Nanobody mutations on a mitochondrial single-stranded DNA-binding protein

The most distinctive feature of this binding site is a tryptophan on a strand, followed directly by a histidine and an arginine. It belongs to the mitochondrial single-stranded DNA-binding protein of Pentapetalae, a protein that coats exposed single strands of DNA; the sequence used may be one domain of it. The binder is a nanobody, a single antibody domain that reaches its target mainly through three loops, CDR1, CDR2 and CDR3. Every structure and every effect on binding described here is computed, read from a structure prediction model's own judgement of the interface, and none has been measured.

Target sequence: MEKLYFYHRPLANNTLQRVIRSRPLENGLDVGICKAVLIGLVGQAPLQKKLRNGRAVTLLSLGTGGIRNNRRPFDNEEPREFADRCAVQWHRVAVYPERLGALTVKHAVPGSVLYVEGNLETKIFNDPITGLVRRIREIAIRRNGRLVFLGQGSDNQKPSQGDLRSVGYY
Starting nanobody sequence: QVQLVETGGGLVQAGGSLRLSCATSGFIGPIESAGWYRQAPGKERELVASITSDGITKYADSVKGRFTISRDNAKNTISLEMNSLKPDDTAVYYCNILLWILGEPANWGQGTQVTVSS

The predicted pose of the binder on its target:
Amino acid sequence: MEKLYFYHRPLANNTLQRVIRSRPLENGLDVGICKAVLIGLVGQAPLQKKLRNGRAVTLLSLGTGGIRNNRRPFDNEEPREFADRCAVQWHRVAVYPERLGALTVKHAVPGSVLYVEGNLETKIFNDPITGLVRRIREIAIRRNGRLVFLGQGSDNQKPSQGDLRSVGYY
Amino acid sequence: QVQLVETGGGLVQAGGSLRLSCATSGFIGPIESAGWYRQAPGKERELVASITSDGITKYADSVKGRFTISRDNAKNTISLEMNSLKPDDTAVYYCNILLWILGEPANWGQGTQVTVSS
Repeated sequence: MEKLYFYHRPLANNTLQRVIRSRPLENGLDVGICKAVLIGLVGQAPLQKKLRNGRAVTLLSLGTGGIRNNRRPFDNEEPREFADRCAVQWHRVAVYPERLGALTVKHAVPGSVLYVEGNLETKIFNDPITGLVRRIREIAIRRNGRLVFLGQGSDNQKPSQGDLRSVGYY
Repeated sequence: QVQLVETGGGLVQAGGSLRLSCATSGFIGPIESAGWYRQAPGKERELVASITSDGITKYADSVKGRFTISRDNAKNTISLEMNSLKPDDTAVYYCNILLWILGEPANWGQGTQVTVSS
């Protein structure tokens, strides 16, 4: 037990030690919980990517409620473009179970409404254009996650190219 | 499907200037990085300039100081301003972007021809 958990409290020390010792399996969750739950709209059609180990992952963009920050319009950005960029926050969702990924490719289209539950993960790539290491945040659906089809989004709407390209740039 | 459309090429005399533009479409998410490439007849396509999402640029030695890459995040365009052009700059110029959703470059567009006469 770390000394930080026992701040010179003898009576509490006995109680705290009993709790810690009686819960070593519960305290064996060393990695914690780092998950996201989202309901949103599919932006572009899901894509499959072959990983270096030969397995496939299915990637999709999921749009949720707008950006809540104090950003200003970019130079040369029209008011409509700024409003569109602030209206939706786009998330990269990665479906690692291959059967679920295949169902996602088959059934999810732009505008589909999905419930996703997955791990918040950062992927590291070597950027072949710049030669720099890049970090991309994703919601990784693995065996401990879920993807549920909730239906179509708004009636008769197809995402416009503006809708497809509205995620913020830096 | 991701599309890249290069424009702005043409015939120019040595010492002249051109501005190339790359219109990008067919994807959702930020452009993580972009680059301009060129391919002269009988040669491999080579990177001429690149730019990161936060504006860090890199140039091939043969064009440094003469070319400037920039990006317009609002319009998803990547530009290459080419000054003091030389006959050796004659090539088909192509752009590419790192696709956010895949973490990979896009498929190549048709490119735009730049011809620099003596």

Residues are counted sequentially along each chain, not by an antibody scheme. The tryptophan is W90 of the target, with H91 and R92 beside it. Around them lie greasy residues such as L47, L59, L60, F125 and I136, the basic residues K49, K123 and R134, and one acidic residue, D127. Each variant below is compared with the working design, the best one so far, which at first is the starting nanobody.

Problem: G103 is a glycine in CDR3, with no side chain to offer. What does a large aromatic ring do there, in the mutation G103W?

Solution: Predicted binding is essentially unchanged, and the working design stays as it is. The glycine only grazes the target's R92, F125 and I136, whereas W103 packs against F125, R134 and I136. The binder's L98 also gains contact with P128, but E104 no longer packs against K49. One inference is that the new aromatic contact is offset by what shifts around it.

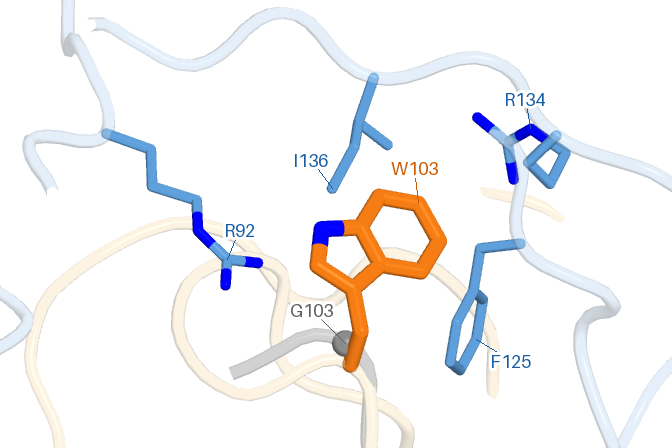
G103W, with the old side chain in gray, the new one in orange and the target's R92, F125, R134 and I136 in blue. Throughout, dashed lines are the polar contacts of just the one model drawn; the description keeps to bonds found in a majority of the models.

Problem: S33 is a small polar residue in CDR1. Can a long, positively charged side chain replace it, as in S33K?

Solution: This variant is predicted to bind far more weakly, and it is not kept. In the working design S33 makes a hydrogen bond to the target's D127. With lysine, the model finds no binding pose it can trust, so there are no new contacts to read. Opposite charges might have been expected to suit D127; the likelier obstacle is size, since lysine is much bulkier than serine.

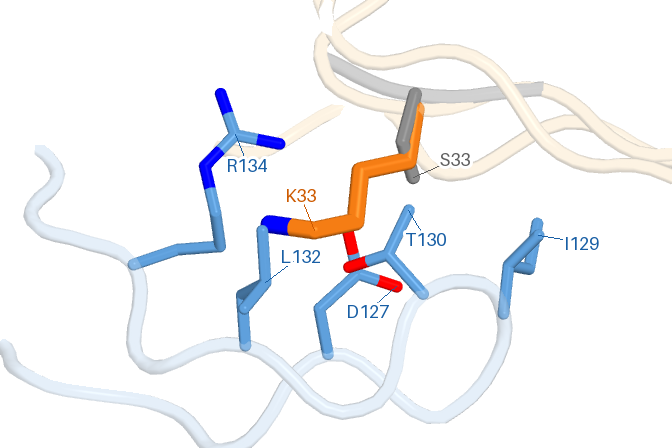
S33K laid onto the earlier design's pose, with the target's D127, I129, T130, L132 and R134.

Problem: Next door in CDR1 is A34, a small alanine. What follows from making it a tyrosine, A34Y?

Solution: The prediction hardly moves, and the mutation is not carried forward. Alanine touches the target's I129 only lightly, and so does tyrosine. The extra ring and hydroxyl seem to find little on the target to work with, which fits the flat result.

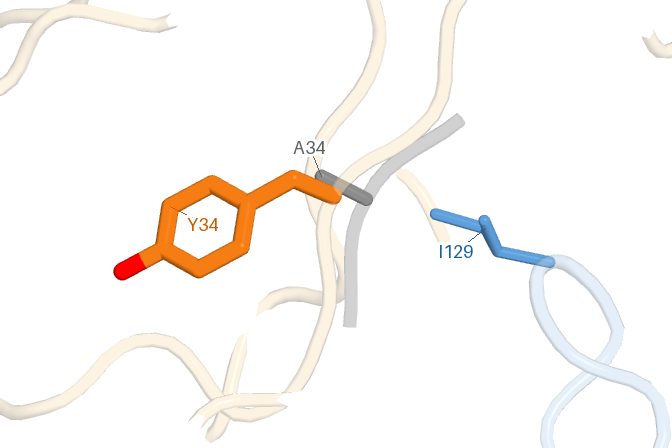
A34Y, with the target's I129.

Problem: Two greasy changes are made together, S33L in CDR1 and L102I in CDR3. How does the pair fare?

Solution: The modelled interface deteriorates badly, and the working design stands. Beforehand, S33 hydrogen-bonds to D127, while L102 packs against L47 and its backbone hydrogen-bonds to K49. Afterwards neither position has a dependable pose. Leucine cannot replace serine's hydrogen bond, which may contribute, but the two mutations were made together and their effects cannot be separated.

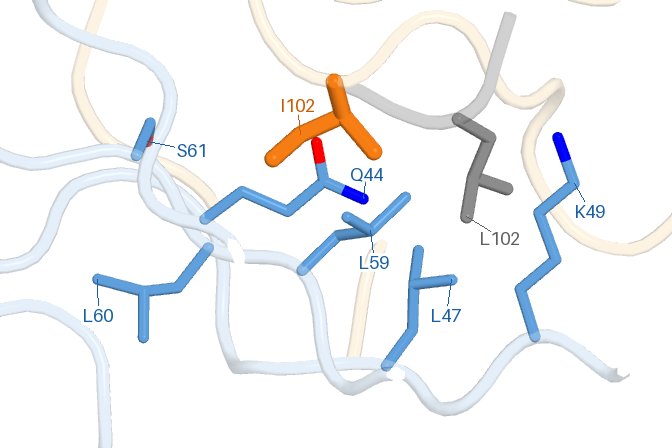
L102I, with the target's Q44, L47, K49, L59, L60 and S61.

Problem: G35 closes this stretch of CDR1 with another glycine. Would a tyrosine, G35Y, make use of the space?

Solution: Predicted binding is reduced, so G35 remains. Taken alone, the new contacts look attractive: where glycine merely brushes I129, Y35 hydrogen-bonds to D127 and packs against D127, I129 and T130. Yet the whole pose shifts. K58 gains L132 and W100 gains I136, while S50 loses T130, L98 loses D127 and E104 loses its packing on K49. The added bulk probably displaces the binder, at a cost the new contacts do not repay.

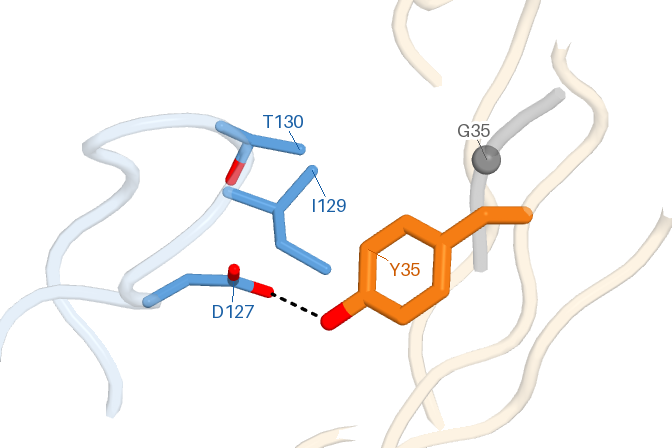
G35Y, with the target's D127, I129 and T130.

Problem: The same glycine can be given a long, charged side chain instead. What happens with G35R?

Solution: The variant is predicted to bind far more weakly, and it is dropped. No trustworthy pose emerges, so only the loss of glycine's light touch on I129 can be described. As with tyrosine, a large side chain replaces none at all, and crowding is a reasonable inference.

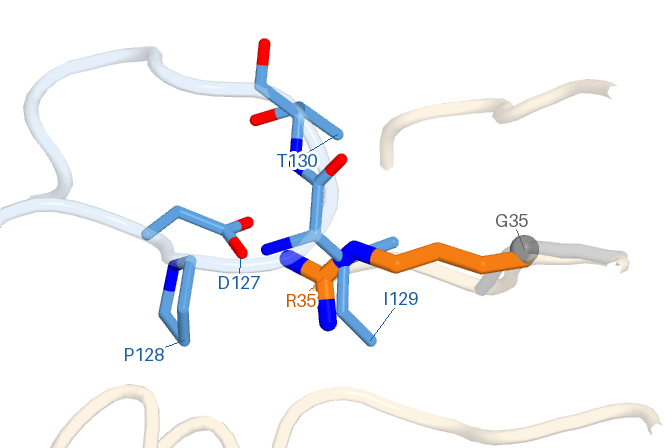
G35R laid onto the earlier design's pose, with the target's D127, P128, I129 and T130.

Problem: I31, also in CDR1, is greasy. Does it matter if it becomes a lysine, I31K?

Solution: Not noticeably: predicted binding is about the same, and I31 is retained. Neither isoleucine nor lysine holds a steady contact with the target. The pose does shift, with P30 gaining W90 while S50 loses T130, L98 loses D127 and E104 loses its packing on K49. The contacts do not explain why these changes leave the prediction level.

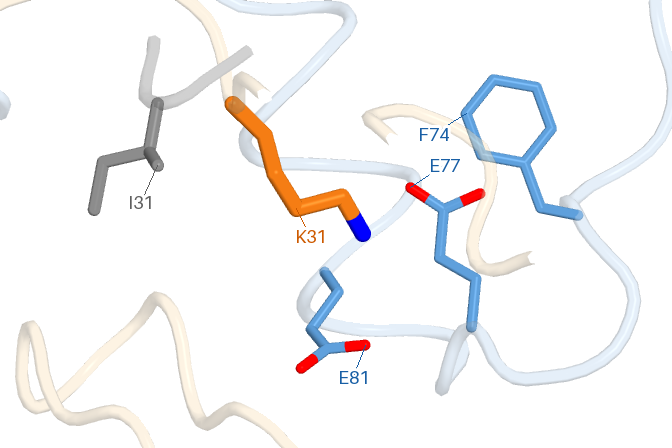
I31K, with the old binder laid onto the new pose and the target's F74, E77 and E81.

Problem: I101 sits in CDR3. Leucine has the same number of atoms but branches one carbon further out. What does I101L change?

Solution: Predicted binding is improved, and I101L becomes part of the working design. Isoleucine packs against L60, S61 and R92. Leucine packs against Q44, L47, L59, L60 and S61, and its backbone hydrogen-bonds to R92. Nearby, I28 also gains contact with Q44. The likely reason is shape: leucine seems to reach more of this greasy patch without adding bulk.

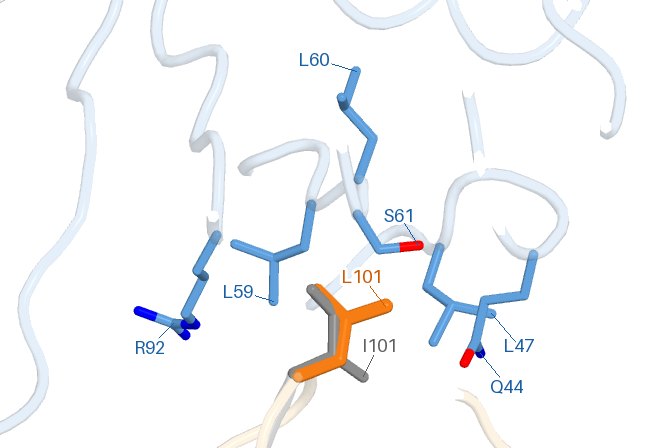
I101L, with the target's Q44, L47, L59, L60, S61 and R92.

Problem: Back at S33, arginine is the other common positively charged choice. How does S33R do in the updated working design?

Solution: It is predicted to bind far more weakly, and serine stays. The hydrogen bond from S33 to D127 is given up, and the model offers no reliable pose in exchange. Arginine, like lysine, could in principle pair with an acidic residue, so the setback again points to size rather than to charge alone.

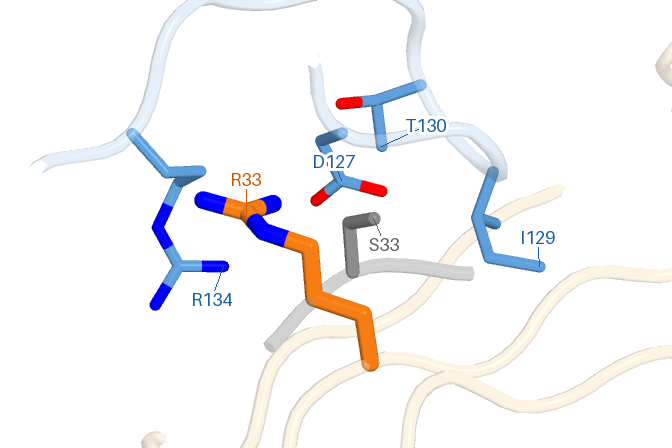
S33R, with the target's D127, I129, T130 and R134.

Problem: Two positions at the margin of the interface receive tryptophans together, F27W in CDR1 and I97W in CDR3. Does more aromatic surface help?

Solution: The modelled interface becomes far worse, and neither mutation is kept. W27 packs against Q44, which F27 only grazed, while W97 touches I129 as lightly as I97 did. P30 gains W90, but I28 and L101 both lose Q44, and A74 loses E77. These modest exchanges do not account for so large a drop, and the pair leaves open which tryptophan is responsible.

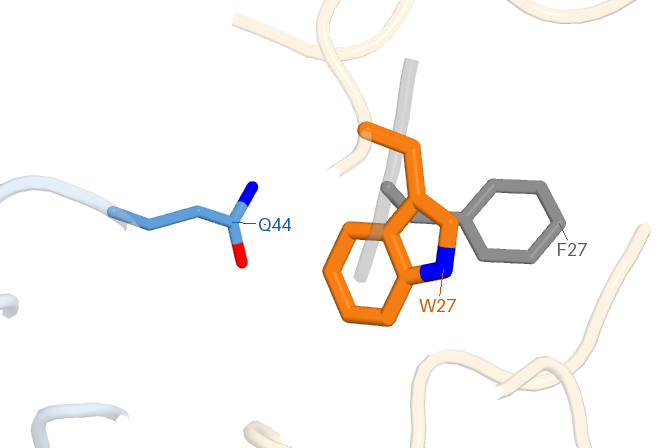
F27W, with the target's Q44.

Problem: What if S33 takes a negative charge instead, in S33E?

Solution: Predicted binding is again greatly reduced, and the working design is untouched. E33 forms a salt bridge with R134 and packs against it, but it sits close to D127, which carries the same charge, and serine's hydrogen bond to D127 is gone. L101 gains R92 and loses L47, and the backbone hydrogen bond from I28 to Q44 disappears. Repulsion between the two acids plausibly adds to the burden of a larger side chain.

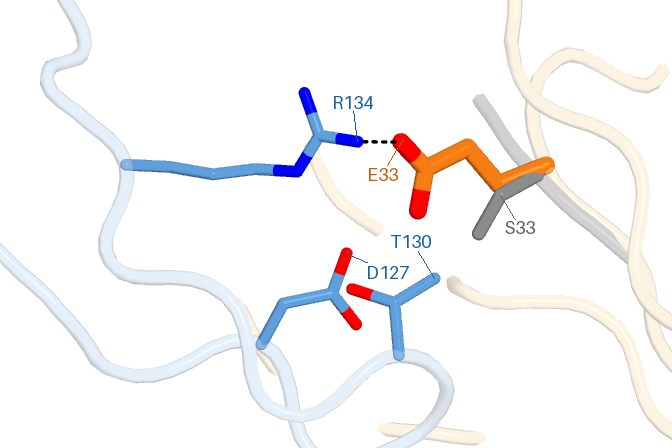
S33E, with the old binder laid onto the new pose and the target's D127, T130 and R134.

Problem: Both acidic residues of the binder's interface change at once, E32Y in CDR1 and E104D in CDR3. Is the charge needed?

Solution: The pair is predicted to bind more weakly, so both glutamates stay. E32 had a salt bridge with R134; Y32 packs against F125 instead. E104 packed against K49 and formed a salt bridge with it, while the shorter D104 only grazes it. I28 and P30 pick up contacts with P110 and W90, and I28 trades its contacts with Q44 for a backbone hydrogen bond to G43. Losing two salt bridges is a sensible explanation, though the share of each mutation is unknown.

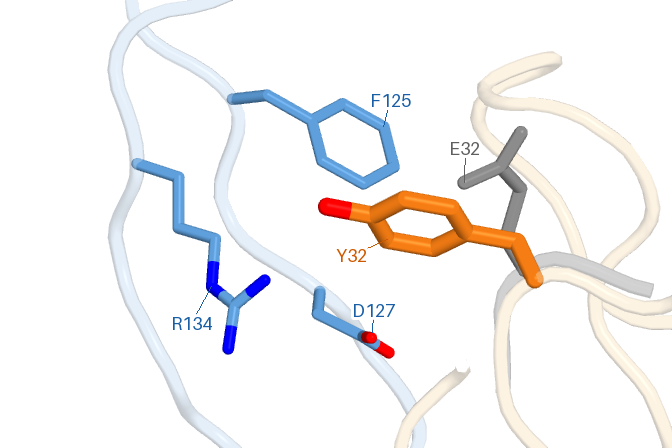
E32Y, with the old binder laid onto the new pose and the target's F125, D127 and R134.

Problem: A34 and G103 are both revisited, this time with leucine, as A34L+G103L. What does the pair do?

Solution: The modelled interface improves, and both mutations enter the working design. L34 touches I129 no more than alanine did. L103, by contrast, packs against R92, K123, F125 and I136, where glycine only grazed F125. E32 adds a backbone hydrogen bond to R134, T52 packs against R134, and the side chain of K58 hydrogen-bonds to the backbone of T130; L98 loses D127 and E104 loses K49. The contacts point towards L103, a greasy side chain among greasy neighbours, but neither leucine was tested alone.

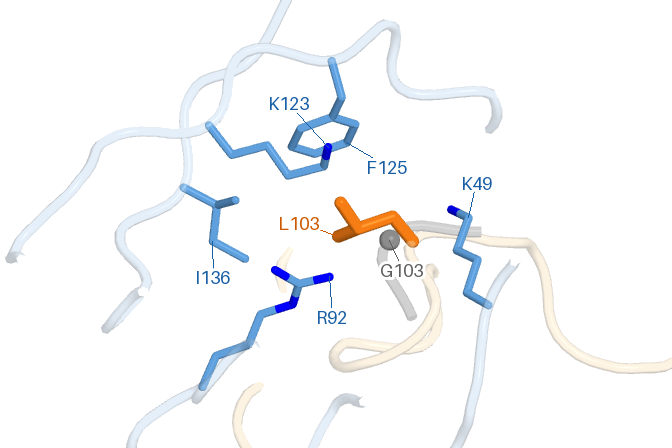
G103L, with the target's K49, R92, K123, F125 and I136.

Problem: How much of the leucine at position 101 is needed? L101A trims it to a single methyl group.

Solution: Nearly all of it, it seems: the variant is predicted to bind far more weakly, and L101 stays. Alanine keeps the backbone hydrogen bond to R92 and the contact with S61, but loses Q44, L47, L59 and L60. Elsewhere, W100 loses S61, L98 loses F125, and E32 loses its backbone hydrogen bond to R134 and ends up near D127, a like charge. The lost greasy contact is the simplest reason.

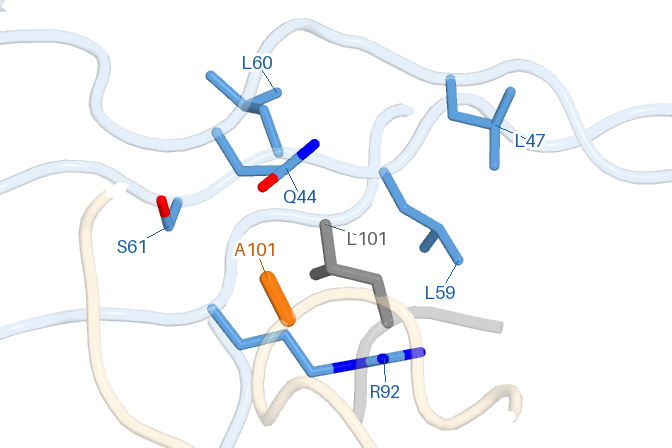
L101A, with the target's Q44, L47, L59, L60, S61 and R92.

Problem: An aromatic ring at position 33 is paired with a shorter acid at 104, as S33F+E104D. Can the two work together?

Solution: Predicted binding falls sharply, and neither is adopted. F33 packs against I129 and T130 but gives up serine's hydrogen bond to D127. D104 does form a salt bridge with K49, which E104 was only grazing. Meanwhile S50 loses T130, T52 loses R134, and K58 loses its hydrogen bond to T130. A bulky ring in place of serine may be what disturbs CDR2, although the pairing prevents a firm assignment.

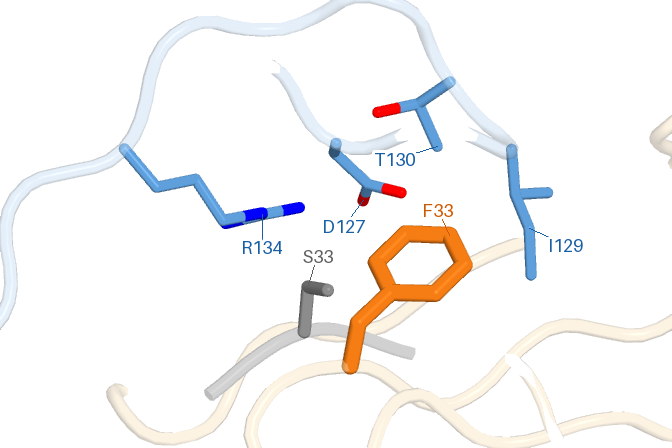
S33F, with the target's D127, I129, T130 and R134.

Problem: I28, in CDR1, lies near W90. Does a rigid proline, I28P, serve as well?

Solution: About as well: predicted binding is unchanged, and isoleucine is kept. I28 packs against G43 and W90, and its backbone hydrogen-bonds to Q44. P28 only grazes Q44, but the neighbouring F27 takes over, packing against Q44 and W90 and making the backbone hydrogen bond to Q44. That substitution of one neighbour for another probably explains the level result.

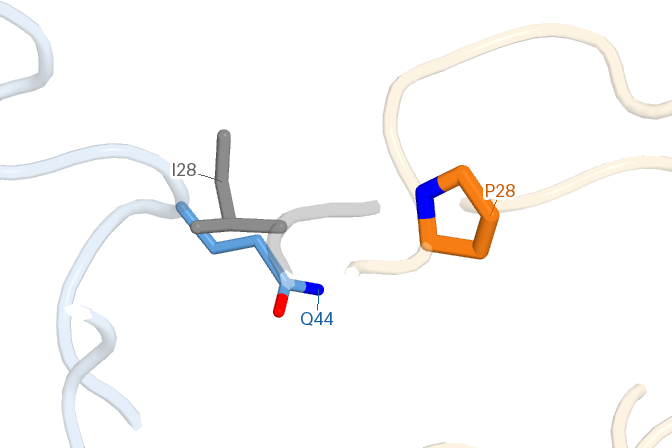
I28P, with the old binder laid onto the new pose and the target's Q44.

The best design overall is therefore the starting nanobody with I101L, A34L and G103L, and it is predicted to bind far more tightly than the start.

Final nanobody sequence: QVQLVETGGGLVQAGGSLRLSCATSGFIGPIESLGWYRQAPGKERELVASITSDGITKYADSVKGRFTISRDNAKNTISLEMNSLKPDDTAVYYCNILLWLLLEPANWGQGTQVTVSS

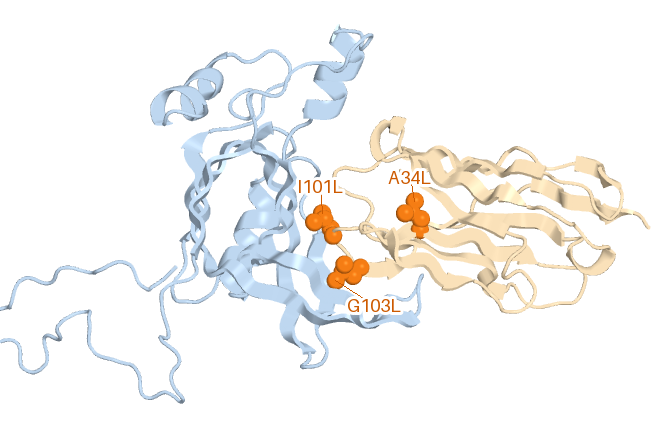
The whole final complex, with the target in pale blue, the binder in pale orange and the side chains that differ from the start as orange spheres.

What, then, does this target want from a binder? The predictions favor a greasy CDR3 centred on leucine at 101, which fills the patch formed by L47, L59 and L60; isoleucine there does less well, and alanine far worse. They also favor leucine at 103, facing F125 and I136, with the caution that it arrived together with A34L and that tryptophan at 103, tried earlier, brought no gain. W100, packed against W90, H91 and R92, looks central in the model but was never varied.

In CDR1, the predictions favor a small polar serine at 33, hydrogen-bonded to D127. Lysine, arginine and glutamate each do far worse there, as do leucine and phenylalanine in the pairs that contain them. Glycine suits 35, where both larger side chains lower the prediction. An acid at 32 matches R134, and one at 104 can meet K49, but these were changed only in pairs, so their separate worth is uncertain. Positions 28, 31 and 34 look tolerant of the single changes tried.

What to avoid, on this evidence, is bulk at 33 or 35, a second negative charge beside D127, and a shortened side chain at 101. A new contact is also no guarantee: several variants gain one and are still predicted to bind more weakly.